The target was a MoaD/ThiS family protein from Xylanibacillus composti: MKVMFSANGKLREALKGDVELYIEASSCSLHDAIRLVGEQLQPGQRDLLLDEDQHTVHQHILLAVNDEMVTEDEWLRDGDRISVLMPMAGG

The starting binder was a 118-residue nanobody: QVQLVEYGGGSVQAGGYLRLSCVASGSISSIDITGWYRQAPGKERELVASILNGIITNYADSVKGRFTISRDNAKNTVYLQMNSLKPEDTAVYYCAAKERGAYYRNYWGQGTQVTVSS

This is the structural model for those sequences.
Amino acid sequence: MKVMFSANGKLREALKGDVELYIEASSCSLHDAIRLVGEQLQPGQRDLLLDEDQHTVHQHILLAVNDEMVTEDEWLRDGDRISVLMPMAGG
Amino acid sequence: QVQLVEYGGGSVQAGGYLRLSCVASGSISSIDITGWYRQAPGKERELVASILNGIITNYADSVKGRFTISRDNAKNTVYLQMNSLKPEDTAVYYCAAKERGAYYRNYWGQGTQVTVSS
């Protein structure tokens, strides 16, 4: 299966655009997909996305699959579009 | 408590191929992601390929279609088949592993040199 990651803000710059994952499985959890995408970030950039002490994305980051808000426990299917959104500061 | 050893590096001409292997030992039952990174002189270390649970793969764009990662669970070994090698692939290649649940904690091997001459 193939899925697409999109991000905004500094995280999009760190990922250098959209990221395609090629998965030799019929499904994959969003948590594991994020762990794989995070490997493309330099260690200093990972803190934009990841709270390693909590083993999760940071609380203020919004996750969506096909434009619907989800948690990391969501299961991905072929063709899914994942959005990883940093809220804009100052509202 | 996790040890990773790389084998298979060397020198080849452009268009050639190499197969790297990474043998894991120690307390490896908690490891679910193993992968390959590379670092060329004067550049940052970058992901080449990773494999989760022996089946879910992720590749850098620069190697897609040329490199293949795979795992032999019986030997606790992860392979990187590198085809159609280019001079730009010249780097030290490192094996890395992650514990289950972790986002960025990795165990690292000492690296193996790959040199591709034009």

The site comprised a target helix bearing Asp32, Arg35, Leu36 and Glu39, a strand running from Val19 to Ile23, and loop residues including Glu52, Asp53 and His55. The nanobody's CDR1 met the helix, CDR2 spanned helix and strand, and CDR3 reached from the helix toward target His55. Numbering is sequential along each chain and follows no antibody scheme. All structures and binding changes came from a computational model's assessment of each interface, and none was measured.

The first variant combined Y103R and Y104R in CDR3. Binder Tyr103 had hydrogen-bonded to target His31 and Glu72 and rested against a patch including Arg35, Leu50 and His55, while binder Tyr104 lay against target Arg46 and Glu52. With both substitutions in place, binding was expected to decrease relative to the starting design, which remained the current lead. No reliable pose emerged, but flexible, charged arginines were probably poor stand-ins for the flat rings.

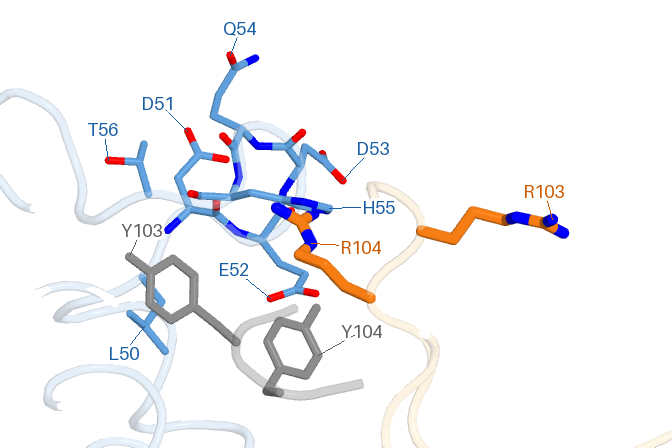
Y103R and Y104R are overlaid on the earlier pose, with old side chains gray, new ones orange and target residues Leu50 to Thr56 blue. The close-ups each come from a single predicted structure, whose polar contacts are dashed; the text goes by what most predictions agree on, which may be fewer bonds.

The next variant paired N58L in CDR2 with K98R in CDR3. Binder Asn58 had touched target Leu21 and hydrogen-bonded to Gln40 and the Leu36 backbone. Binder Lys98 had formed a salt bridge with target Glu39 and a hydrogen bond to the Arg35 backbone. This variant was predicted to be a better binder and became the current lead. Leu58 nestled against target Leu21 and Leu36, while Arg98 bridged to target Glu39 and Glu52 despite the nearby positive Arg46. A better hydrophobic match or the added charge pairing could have been responsible.

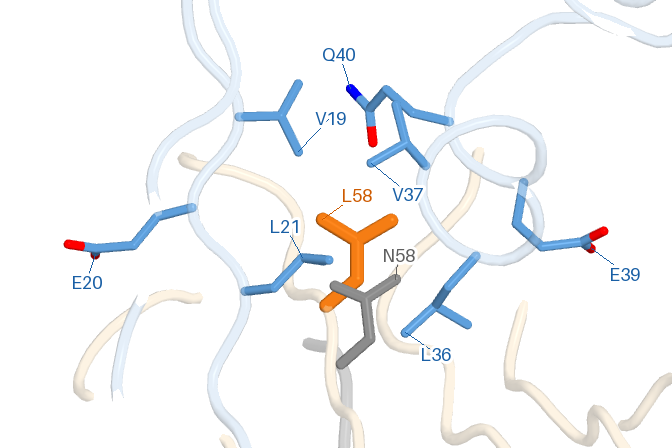
N58L is shown with target Leu21, Leu36 and Gln40.

L58G and R98K then removed the side chain touching target Leu21 and Leu36 and put lysine back where arginine had paired with target Glu39 and Glu52. The prediction classed the pair as affinity-reducing, so the binder kept Leu58 and Arg98. The pose was uncertain, although glycine would presumably leave the two target leucines uncovered.

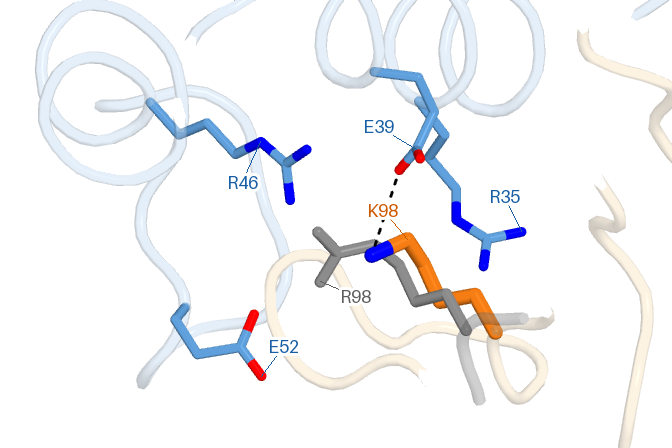
R98K is shown with target Arg35, Glu39, Arg46 and Glu52.

S50E changed a CDR2 serine that only grazed target Leu36 and Glu39. This substitution greatly weakened predicted affinity and was dropped. The model could not place the variant with confidence. Glutamate may have been too long for the space, and its charge may have repelled target Glu39.

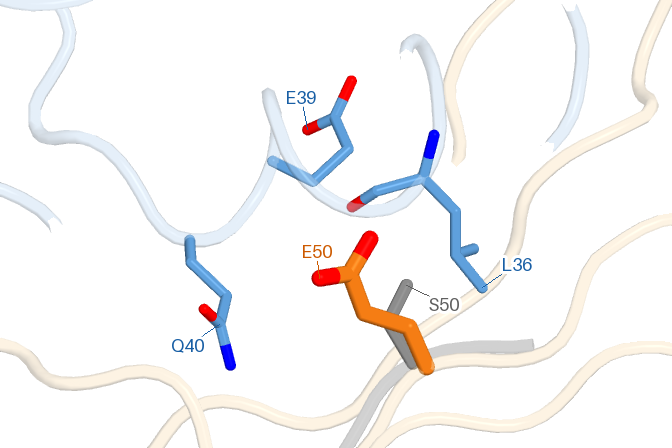
S50E is shown with target Leu36, Glu39 and Gln40.

D32K, I55W and G101A altered all three CDRs. Binder Asp32 had formed a salt bridge with target Arg35, binder Ile55 had shared a backbone hydrogen bond with target Glu24, and binder Gly101 had brushed target His55. Modelled binding went down sharply, and the current lead stood. There was no dependable structure to inspect. Reversing a charge beside target Arg35 was a plausible cause, though the other substitutions could have contributed.

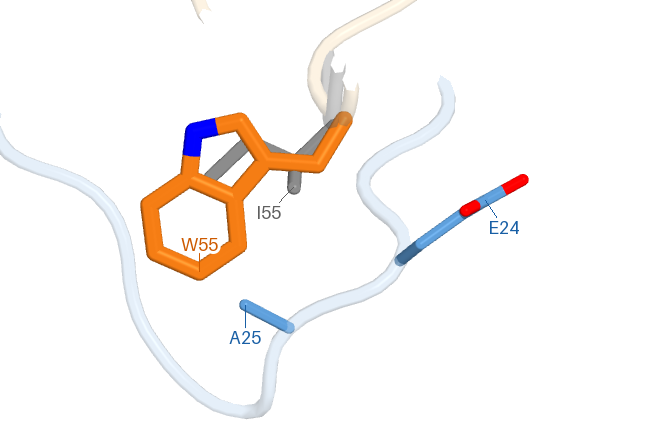
I55W is shown with target Glu24 and Ala25.

L58K, on its own, replaced the binder leucine lying against target Leu21 and Leu36. Once lysine was introduced, binding was expected to fall far below that of the current lead. Its placement was unresolved, but burying a charge against two hydrophobic side chains would likely cost it the water that stabilizes it.

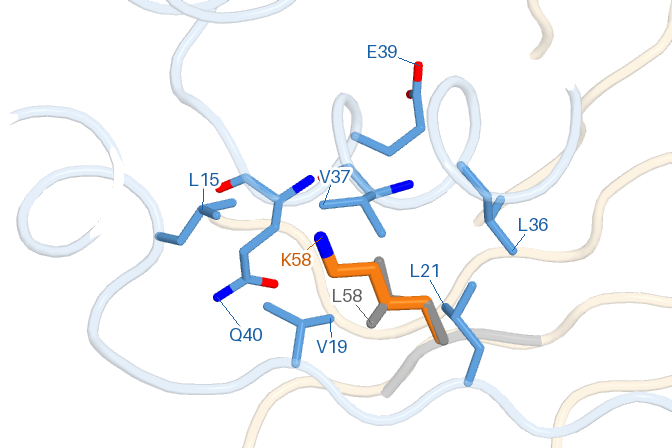
L58K is overlaid on the earlier pose near target Val19, Leu21 and Leu36.

I33T and S50Y came together. Binder Ile33, in CDR1, had leaned on target Arg35 and Glu39, and binder Ser50 had lightly touched target Leu36 and Glu39. The variant was computed to be a much worse binder than the current lead and had no trustworthy pose. Threonine may have given up packing against the helix, or tyrosine may have crowded it.

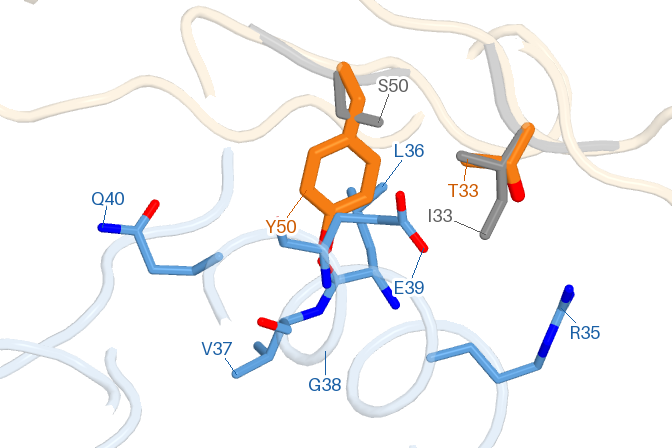
I33T and S50Y are overlaid on the earlier pose beside target Arg35 to Gln40.

S50P and L58Y changed that same lightly engaged serine along with the binder leucine that covered target Leu21 and Leu36. The model classed the combination as strongly affinity-reducing, and it was set aside. Without a settled pose the cause stayed open: proline could have distorted the binder's backbone, and tyrosine could have been too bulky for the leucine's place.

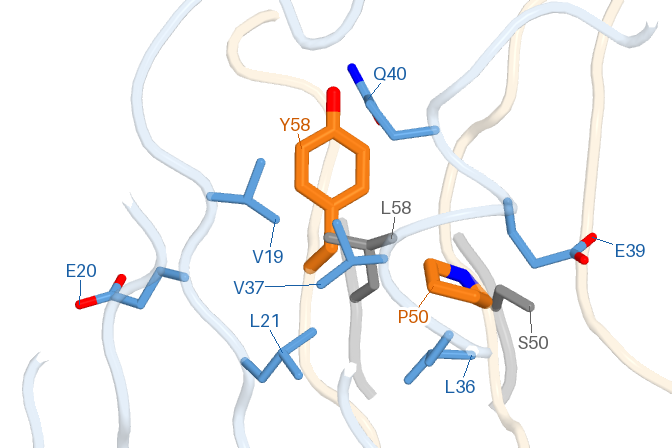
L58Y and S50P are overlaid on the earlier pose near target Leu21, Leu36 and Glu39.

Another variant joined L52Y in CDR2 to R100N in CDR3. Binder Leu52 had rested on target Asp32 and Leu36, whereas binder Arg100 had scarcely reached target Arg35. Together the substitutions severely weakened predicted affinity, and neither was kept. No clear binding arrangement was found. Position 52 had the closer contact and was the likelier source of the loss, but this pair alone could not establish that.

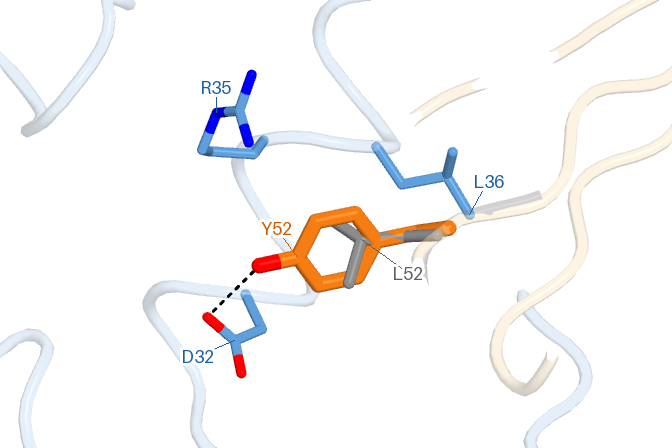
L52Y is shown with target Asp32, Arg35 and Leu36.

I56R and Y59T both fell in CDR2. Binder Ile56 had sat among target Leu21, Ile23, Cys28 and Leu36, and binder Tyr59 had skimmed target Tyr22. Computed binding dropped steeply, leaving the current lead unchanged. Although the geometry was uncertain, arginine seemed ill suited to the hydrophobic patch between strand and helix. A cost from losing the tyrosine could not be excluded.

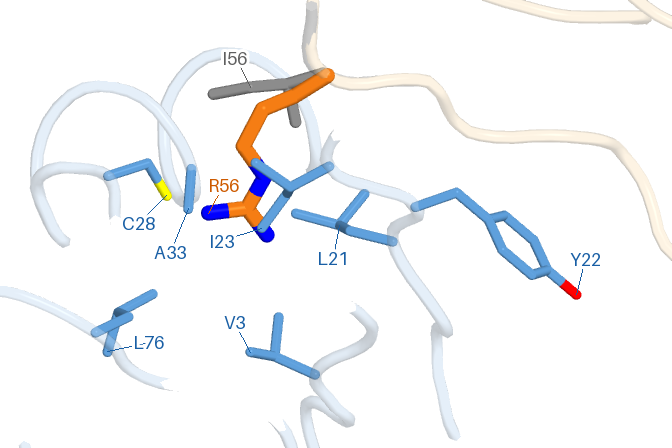
I56R is overlaid on the earlier pose among target Leu21, Ile23 and Cys28.

L58H exchanged the binder leucine on target Leu21 and Leu36 for a polar ring. With histidine there, binding was expected to decrease greatly relative to the current lead. The model offered no firm pose. Taken with the lysine result, this suggested that the patch preferred a nonpolar side chain of leucine's shape.

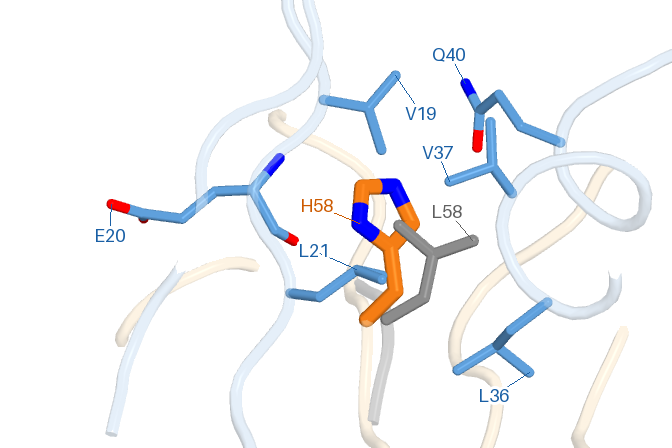
L58H is overlaid on the earlier pose near target Leu21, Leu36 and Gln40.

I28T and S30G in CDR1 were combined with G101S in CDR3. Binder Ile28 and Ser30 had made no lasting contact with the target, and Gly101 had only brushed target His55. This variant was predicted to be a better binder, and all three substitutions passed into the current lead. Ser101 hydrogen-bonded through its backbone to target His55, while Thr28 and Gly30 remained unengaged. Elsewhere, binder Tyr37 gained a hydrogen bond to the target's Glu39 backbone and binder Leu58 reached target Val19. However, binder Arg98 lost its bridge to target Glu52, and binder Arg100 approached the like-charged target Arg35. The loops may have settled differently, but no single substitution could be credited.

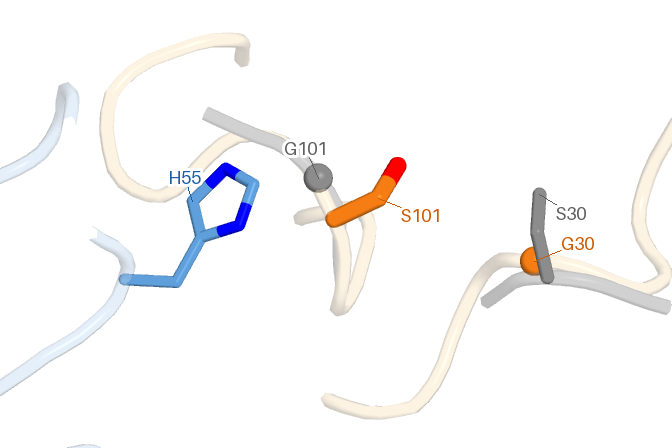
G101S and S30G are shown with target His55.

L58S, R98K and Y103R followed. Binder Leu58 had covered target Val19, Leu21 and Leu36, and binder Arg98 had paired with target Glu39. Binder Tyr103 had hydrogen-bonded to target His31 and lain along Arg35 and the loop around His55. The prediction classed this variant as strongly affinity-reducing, and it was discarded. Ser58 hardly reached the target leucines, Lys98 bridged to target Glu39 and Glu52, and Arg103 traded the ring's contacts for a salt bridge with target Asp53. Binder Arg45 also lost its backbone hydrogen bond to target Gln42. The new salt bridges apparently could not make up for the lost packing.

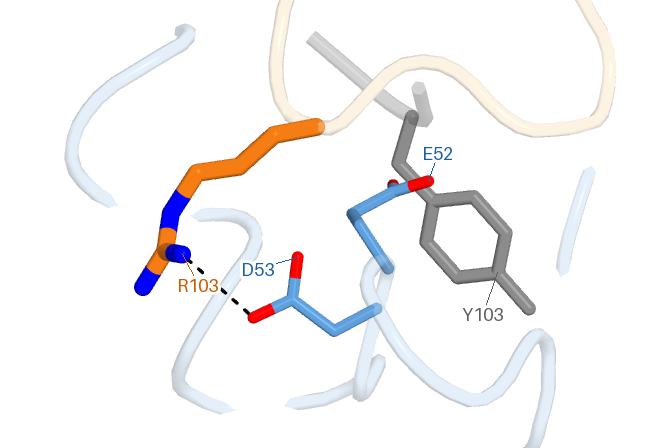
Y103R is shown with target Glu52 and Asp53, with the old binder overlaid on the new pose.

T57F replaced a CDR2 threonine that had hydrogen-bonded to the backbone of target Tyr22 through both its own backbone and its side chain. This substitution greatly improved predicted affinity and was carried into the current lead. Phe57 kept the bond between backbones and laid its ring against target Tyr22 and Glu24, although binder Leu58 lost touch with target Val19. The broader contact along the strand was probably worth more than the hydroxyl's hydrogen bond.

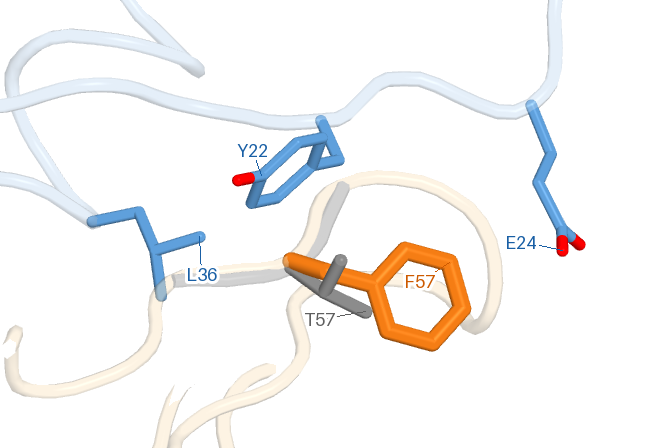
T57F is shown with target Tyr22, Glu24 and Leu36.

L52Y was then tried alone, changing the binder leucine that rested on target Asp32 and Leu36. Modelled binding went down sharply, so leucine stayed. Tyr52 kept both contacts, added a hydrogen bond to target Asp32 and touched Arg35, while binder Ser50 settled against target Glu39. These contacts did not explain the loss, which showed that a longer set of interactions need not mean better predicted binding.

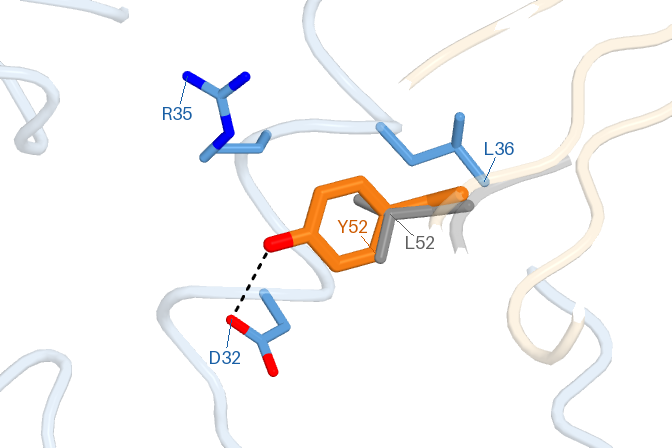
L52Y is shown beside target Asp32, Arg35 and Leu36.

D32S and Y103F removed a charge and a hydroxyl, respectively. Binder Asp32 had formed its salt bridge with target Arg35, and binder Tyr103 now lay against target Glu52, Asp53 and His55. Once both changes were made, binding was expected to decrease relative to the current lead, which was retained. Ser32 held target Arg35 by only a hydrogen bond, and Phe103 made just a glancing contact with target Glu52. Either change could have accounted for the decline.

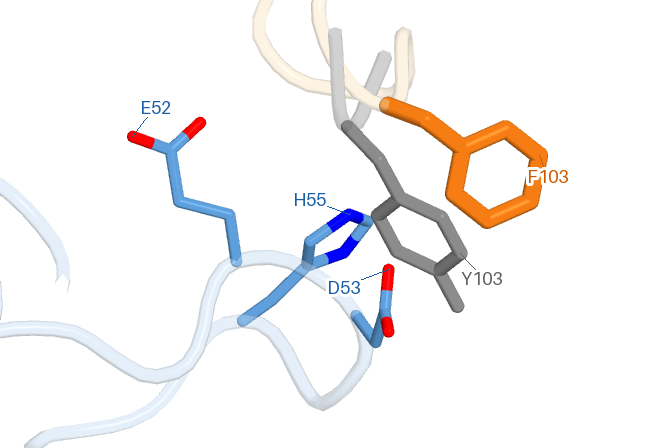
Y103F is shown with target Glu52, Asp53 and His55.

The best design overall carried I28T, S30G, T57F, N58L, K98R and G101S. Its interface was modelled with confidence, and it was predicted to bind far better than the starting nanobody.

Its sequence was: QVQLVEYGGGSVQAGGYLRLSCVASGSTSGIDITGWYRQAPGKERELVASILNGIIFLYADSVKGRFTISRDNAKNTVYLQMNSLKPEDTAVYYCAARERSAYYRNYWGQGTQVTVSS

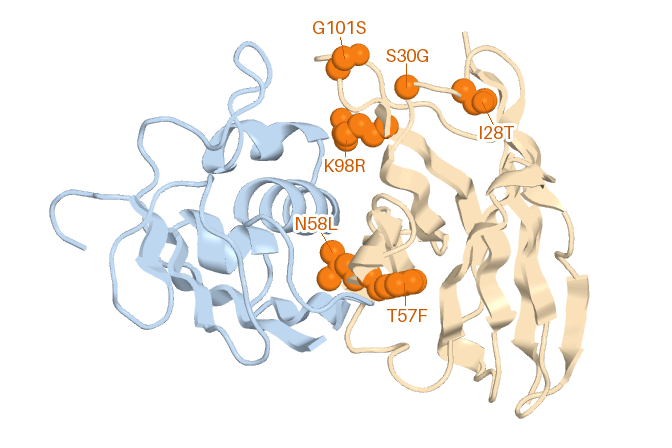
The final complex is shown with the target pale blue, the binder pale orange and the side chains that differ from the start as orange spheres.

Against this target, the predictions favored a CDR2 that covered the strand and adjoining helix with hydrophobic side chains. Binder Ile56 and Leu58 lay on target Leu21 and Leu36, with binder Leu52 alongside on the helix. An aromatic ring at binder position 57, against target Tyr22 and Glu24, gave the only gain traceable to one substitution, and backbone hydrogen bonds tied this segment to the same two target residues.

Around that core, the favored designs matched the helix's charges, setting binder Asp32 against target Arg35 and binder Arg98 against target Glu39, with binder Ile33 touching both target residues. Binder Tyr103 and the backbone of Ser101 engaged the target loop around His55. These preferences were less certain, because those positions were only changed in combination.

The predictions argued against lysine or histidine at binder position 58, tyrosine at 52 and glutamate at 50, where every variant that gave up the small serine fared much worse. More tentatively, they disfavored a positive charge at binder positions 32, 56 and 103, and any exchange of close packing for extra salt bridges.